# Redesigning a minibinder for 5-carboxymethyl-2-hydroxymuconate isomerase

The surface this binder covers is mostly helical, with small alanines and greasy side chains lying among charged and polar ones. It belongs to 5-carboxymethyl-2-hydroxymuconate isomerase from Rhodobacterales, and a 66-residue minibinder meets it with two helices. Every structure and outcome here comes from computation, not from an assay.

Target sequence: MPNVKLFIDQTQYGQVEQGVSALLPELRDLLCRTLSVGPGACQIAVMPVMGLPDQPPINVEMQLMPKDGRTPDMLRQAGMDLRACLHAATGLHVAVRISALDPASYIALK

Starting binder: GPLSPEEAERRRRRAIAAIVLRALRARHPNPKSSPEIYERFYRLLRSQGVPEDEAREFVEEVKAGS

The two are predicted to dock like this:
Amino acid sequence: MPNVKLFIDQTQYGQVEQGVSALLPELRDLLCRTLSVGPGACQIAVMPVMGLPDQPPINVEMQLMPKDGRTPDMLRQAGMDLRACLHAATGLHVAVRISALDPASYIALK
Amino acid sequence: GPLSPEEAERRRRRAIAAIVLRALRARHPNPKSSPEIYERFYRLLRSQGVPEDEAREFVEEVKAGS
């Protein structure tokens, strides 16, 4: 199950909140299509955070299980798509980090 | 029949382009007549790795459809 967290610098959050909120359904659709999962399998949350002013104001973390077809190239493209959409909606610098969960140890109670 | 890998990738890029364009237009006070939207759209497509000729084609297609 893909789990996406959008951390947005608190000083910018009010200016971009509406645009990001309006984008969320399309981002979920995009990720579900890219990762071949149903709509309820992709979780996206947006959180304001305190950060340093010289760092990207938007940081995206995506965690997901390894799966056949989730190649590094496909995940890189998914990250680039997220970055492009969020930058278009906000005008802010977006950094994206994607990591695979370990099936031997990961537990999700949904 | 099933789409070639090249056509499947083109369809994926079009889907992203539509989201990007809508997001850019929503931020702009005069979205229909602003050449800045299309320049930003072009630059975003290029940053995604879209080839120059394909990115220009997408921009012209979007202009013609608006």
């Amino acid at each position: 199950m893909p789990n996406v967290k959008l951390f947005i610098d608190q000083t910018q959050y009010g200016q971009v909140e509406q645009g990001v909120s309006a984008l969320l359904p399309e981002l979920r659709d995009l990720l579900c299509r890219t990762l071949s999962v149903g709509p309820g399998a992709c979780q996206i949350a947006v959180m304001p955070v305190m950060g340093l002013p010289d760092q990207p104001p938007i940081n995206v973390e995506m965690q997901l299980m390894p799966k056949d077809g989730r190649t590094p190239d496909m995940l890189r493209q998914a990250g680039m798509d997220l970055r492009a959409c969020l930058h278009a909606a906000t005008g802010l610098h977006v950094a994206v980090r994607i990591s695979a969960l370990d099936p031997a140890s990961y537990i999700a109670l949904k | 029949g099933p789409l070639s890998p090249e056509e499947a990738e083109r369809r994926r890029r079009r889907a992203i382009a539509a989201i990007v364009l809508r997001a850019l237009r929503a931020r702009h006070p005069n979205p229909k007549s602003s050449p800045e939207i299309y320049e930003r759209f072009y630059r975003l497509l290029r940053s995604q790795g879209v080839p120059e000729d394909e990115a220009r084609e997408f921009v012209e297609e979007v202009k013609a459809g608006s």

The binder's first helix runs across target E26, L30, D81, C85 and A88, while its second reaches M80, A84 and A88. Each mutant is built from and compared with the working design, the best one so far.

## R22N, L24M and S47Q

The binding outlook for R22N, L24M and S47Q is predicted to be strongly negative. Binder R22 starts in a salt bridge with target E26, binder L24 rests on target A88, and binder S47 grazes target M80. Neutral asparagine cannot keep a salt bridge, but with several replacements and no reliable model of the complex, the cause stays open.

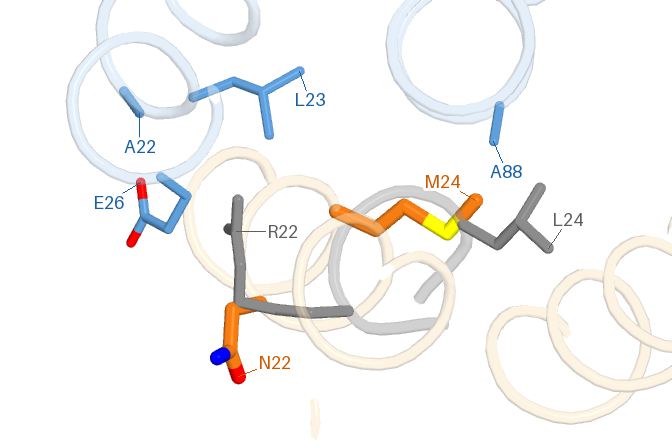
R22N and L24M near target E26 and A88, with old side chains in gray, new ones in orange and target residues in blue. Each close-up shows one of several predicted models, with close polar atoms joined by dashes; the description keeps to bonds found in a majority of the models.

## R22Y

The R22Y mutant is expected to lose much of its affinity. It has no dependable pose, but tyrosine lacks arginine's positive charge, so the pairing with target E26 probably matters.

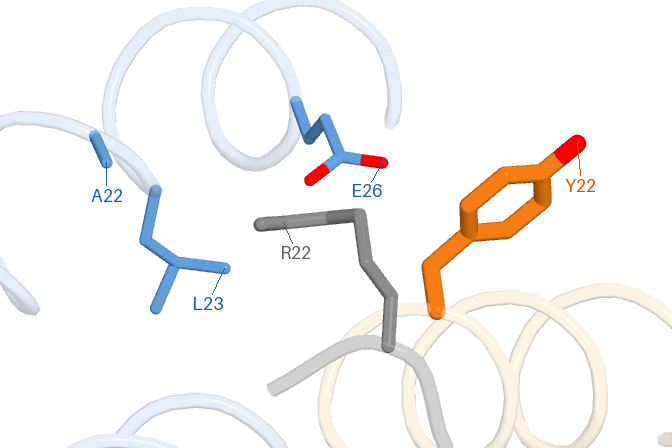
R22Y laid onto the earlier design's pose, beside target A22, L23 and E26.

## L24R

For L24R, the computed verdict is highly detrimental. The model cannot place this mutant with confidence. A long, charged arginine is plausibly a poor substitute for leucine against the methyl group of target A88.

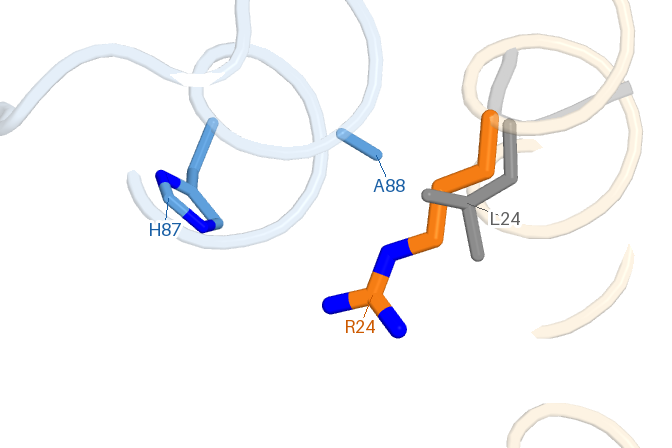
L24R beside target H87 and A88.

## V20R, L24F and R27D

With V20R, L24F and R27D, predicted binding is far weaker. In the working design, binder V20 covers target A84, C85 and A88, and binder R27 hydrogen-bonds to the target's A88 backbone. Aspartate cannot donate that bond, and the other replacements add bulk. Any could be responsible, and no trustworthy pose emerges.

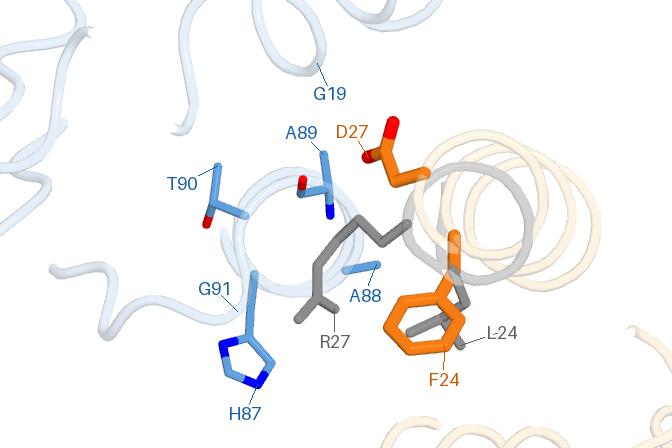
R27D and L24F laid onto the earlier design's pose, near target A88, A89 and T90.

## I19L, L44F and Q48V

The mutant carrying I19L, L44F and Q48V engages the target much less strongly in the prediction. Binder I19 normally lies against target E26 and C85, and binder L44 against target A88. Binder Q48 hydrogen-bonds to target D81 and the M80 backbone, which valine's side chain cannot do. The new pose is too uncertain to separate these effects.

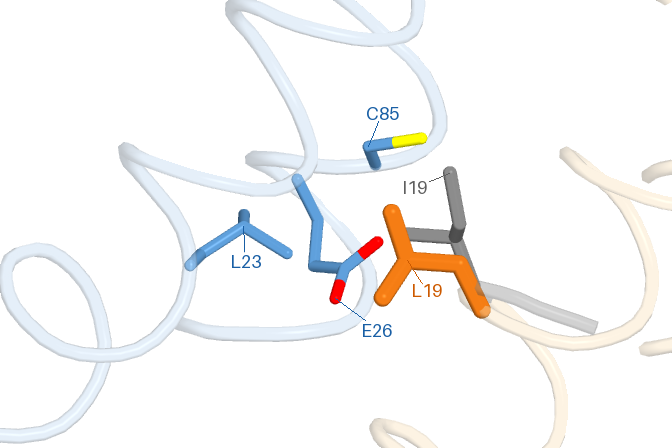
I19L among target L23, E26 and C85.

## I16L

The predicted outlook for I16L is positive. Isoleucine touches target L30 and D81, whereas leucine keeps only L30 in this model. Binder R12 gains contact with target R33 and T34 and a hydrogen bond to Q77, though binder V20 leaves target C85 and binder Q48 loses its bond to target D81. Moving the side chain's branch outward may let the helix settle better. I16L joins the working design.

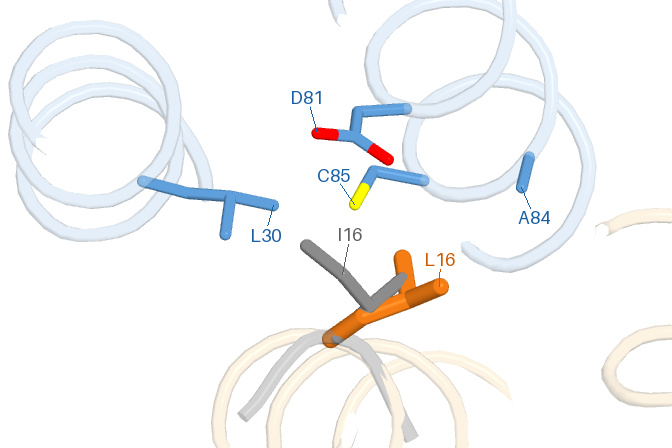
I16L among target L30, D81, A84 and C85.

## R12H, P31K and S47D

Together, R12H, P31K and S47D are predicted to gain affinity. At binder position 12, histidine trades arginine's salt bridge with target D81 for a hydrogen bond. It still touches target Q77 but no longer bonds to it or reaches R33 and T34. Binder Q48 regains its bond to target D81 and leaves A84.

The binder's loop position 31 makes no lasting contact before or after, and position 47 still only brushes target M80. The contacts do not clearly explain the gain, and all three replacements carry forward.

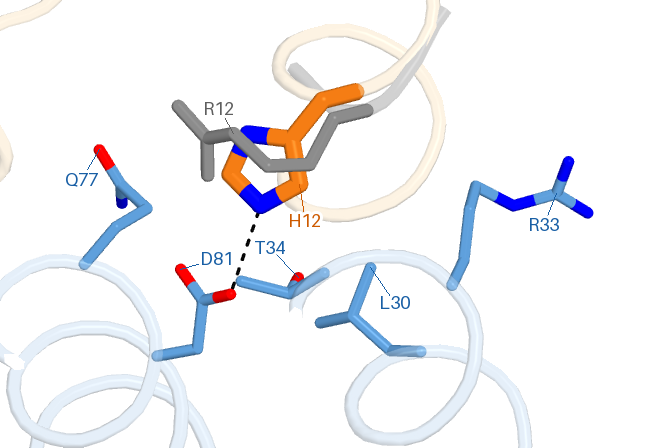
R12H near target R33, T34, Q77 and D81.

## L16A, I19M and A23G

The computed verdict on L16A, I19M and A23G is strongly detrimental. Methionine reaches further than isoleucine, adding target L23 and L27. However, alanine at binder position 16 hardly meets target D81, and glycine at 23 nearly lets go of target A88 and A89. Thinner packing and glycine's poor helix propensity may outweigh the added reach.

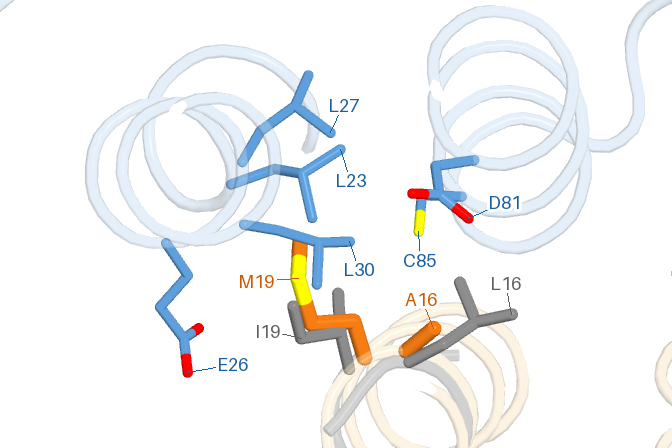
I19M and L16A near target L23, L27, L30, D81 and C85.

## Q48N

Q48N is expected to bind on par with the working design. The shorter amide keeps the hydrogen bond to the target's M80 backbone, swaps target D81 for Q77 as a bonding partner, and touches A84. The exchange looks even, and the working design keeps glutamine.

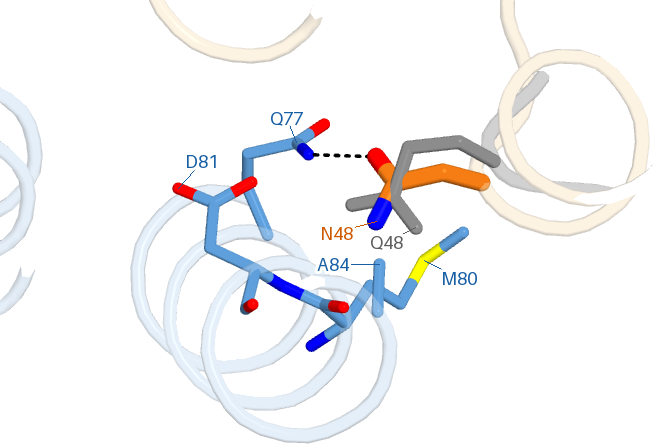
Q48N among target Q77, M80, D81 and A84.

## L24Y

As modelled, L24Y holds the target far less strongly. Tyrosine only skims target A88, where leucine sits snugly. Binder L44 also loses that alanine, and binder R22 stops packing against target E26, although binder V20 regains target C85. As with arginine, a larger side chain seems to fit poorly here.

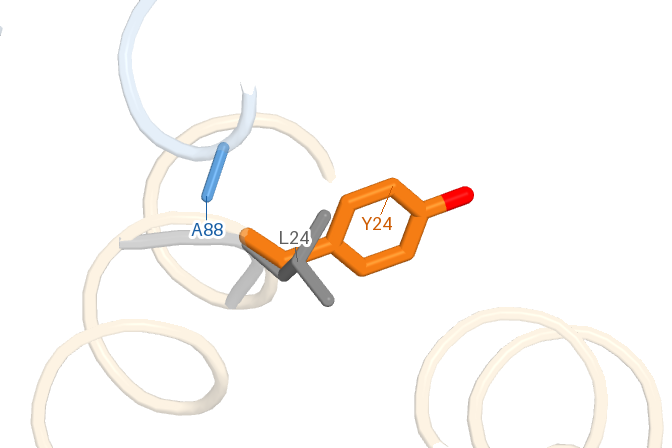
L24Y beside target A88.

## H12F

The predicted outlook for H12F is sharply negative. No convincing pose is found, but phenylalanine cannot hydrogen-bond to target D81. Both histidine and arginine offer that carboxylate a donor, which suggests the position needs one.

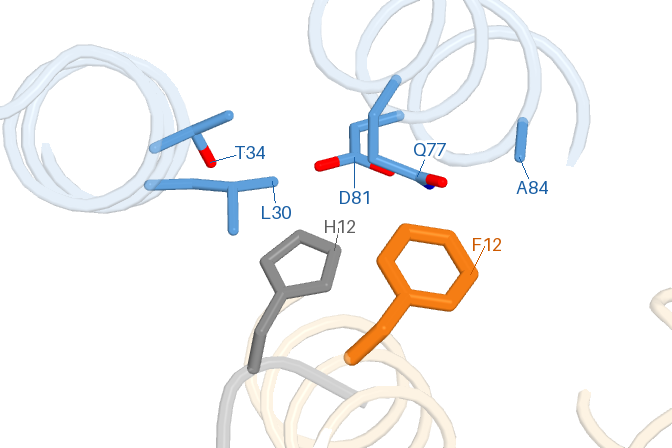
H12F near target T34, Q77 and D81.

## L16H

The L16H mutant is predicted to lose a great deal of affinity. Binder L16 lies against target D81 in the working design, close to hydrophobic target L30. A rigid, polar ring may suit that space badly, though the mutant's placement is too uncertain to tell.

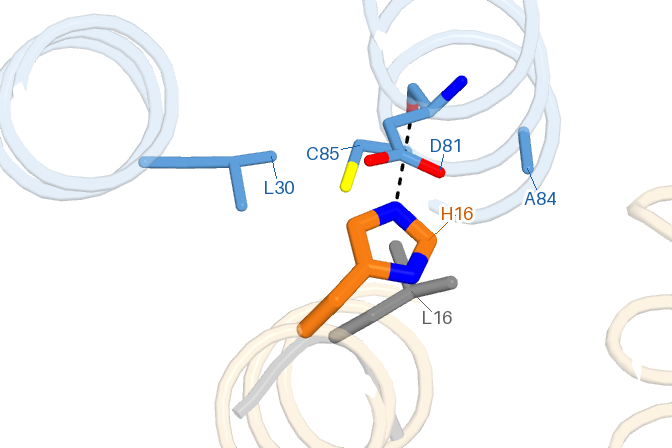
L16H among target L30, D81, A84 and C85.

## Q48L

For Q48L, the modelled verdict is very detrimental. Leucine lies against target M80 and A84 but forfeits glutamine's hydrogen bonds. Binder H12 also loses target Q77, and binder V20 loses target A88. Keeping the bulk without the bonds may unsettle the wider interface.

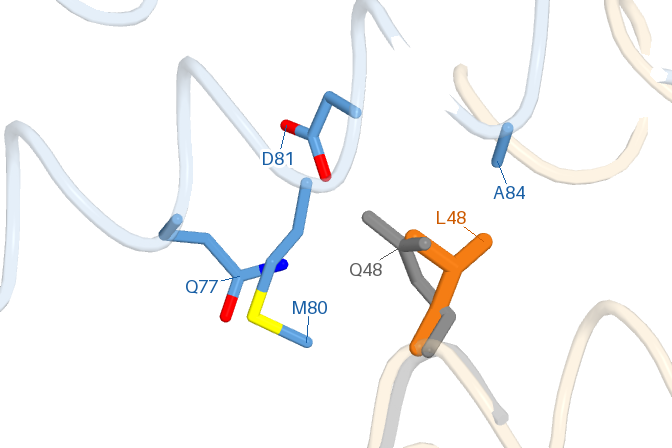
Q48L near target M80, D81 and A84.

## Q48E

Q48E is expected to bind more weakly than the working design. Glutamate also touches target M80 and A84, but loses the amide's hydrogen bonds and puts a negative charge beside target D81. Repulsion is a likely contributor.

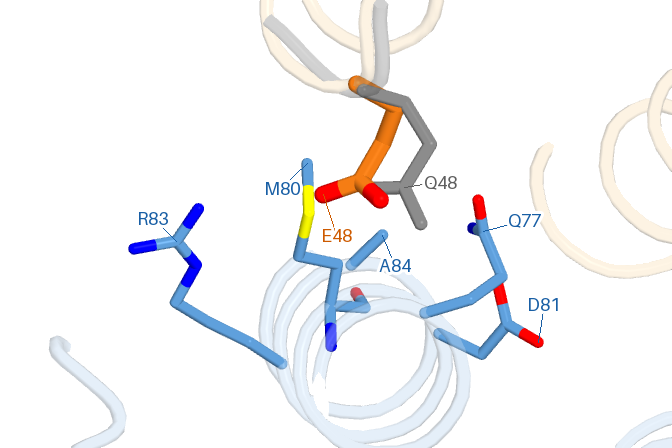
Q48E near target M80, D81, R83 and A84.

## H12R, L16I and K31P

Combining H12R, L16I and K31P gives a mutant that engages far less strongly in the prediction. It is the starting binder with only S47D retained. Arginine restores the salt bridge to target D81 and isoleucine touches target L30 and D81, while binder I19 loses target L30. Proline stays clear of the target. These plausible contacts do not explain the drop.

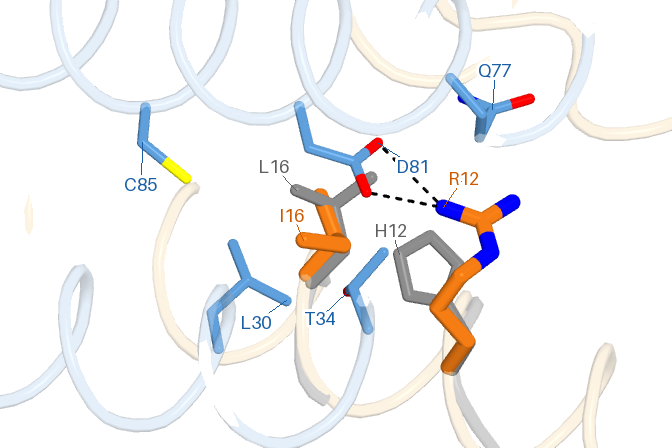
H12R and L16I near target L30, Q77 and D81.

## A23F, L44M and D47S

The computed outlook for A23F, L44M and D47S is strongly negative. Binder A23 nestles against target A88 and A89, probably leaving little room for a ring. Binder L44 also leans on target A88, while binder D47 is peripheral. Crowding is a reasonable guess, but there is no credible pose and no replacement is isolated.

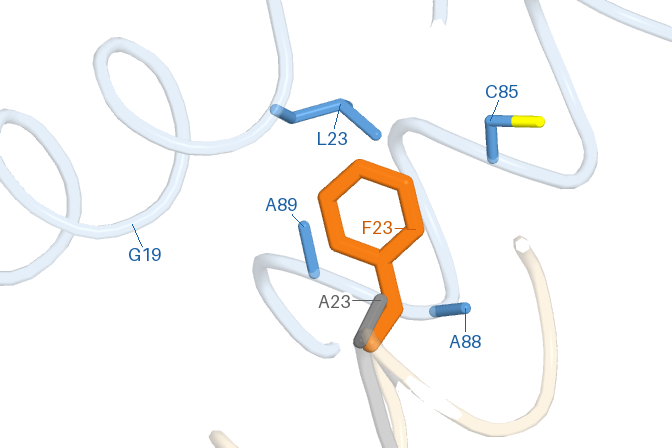
A23F laid onto the earlier design's pose, near target C85, A88 and A89.

## E9Q, R11E and Q48A

The mutant with E9Q, R11E and Q48A is predicted to gain affinity. Binder position 9 remains out of steady contact, and R11E removes a positive charge near target R33. Alanine at binder position 48 gives up glutamine's side-chain bonds but stays against target M80. Backbone hydrogen bonds appear from binder A48 to target Q77 and from binder D47 to target R83.

Less repulsion and a closer approach of the second helix could each help, and neither can be credited alone. All three replacements are kept.

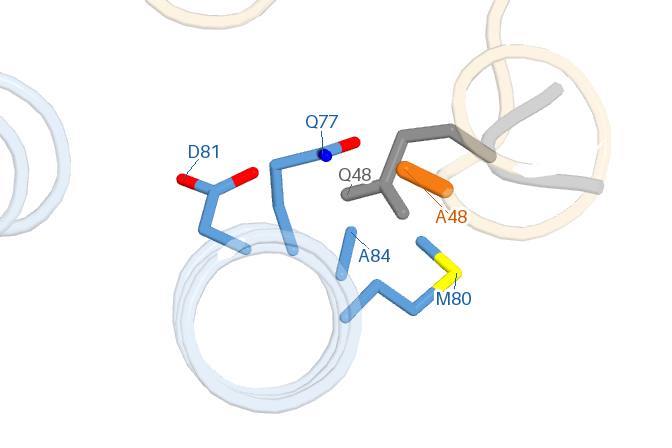
Q48A among target Q77, M80, D81 and A84.

## The resulting binder

This last mutant is the best overall, with a confidently modelled interface and far better predicted binding than the start. It carries E9Q, R11E, R12H, I16L, P31K, S47D and Q48A.

Final binder: GPLSPEEAQREHRRALAAIVLRALRARHPNKKSSPEIYERFYRLLRDAGVPEDEAREFVEEVKAGS

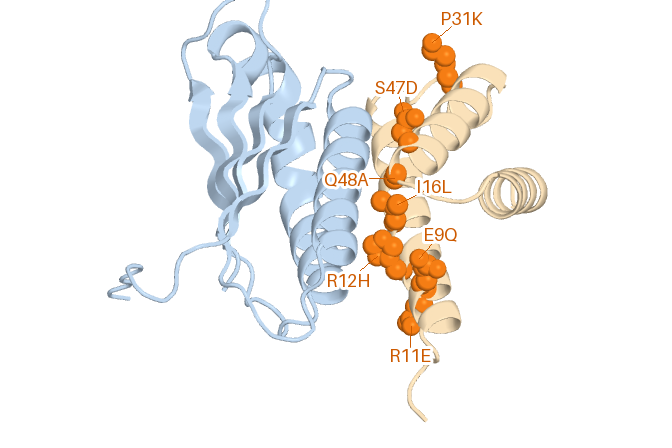
The final complex, with the target in pale blue, the binder in pale orange and side chains that differ from the start as orange spheres.

## What this target wants

The predictions favor a compact aliphatic core. Binder L16 and I19 cover target L30, binder V20 meets target A84, and binder A23, L24 and L44 gather around target A88. Leucine is preferred to isoleucine or histidine at position 16, and to arginine or tyrosine at 24. Evidence for the other core positions comes only from combined replacements.

Around that core, the models favor polar partners: binder R22 for target E26, a donor such as binder H12 for target D81, and binder R27 for the target's A88 backbone, though R27 is never changed alone. Binder position 48 accepts either amide, or alanine alongside E9Q and R11E.

The predictions argue against aromatic bulk beside target A88, phenylalanine at binder position 12, losing the positive charge at 22, and leucine or a negative charge at 48.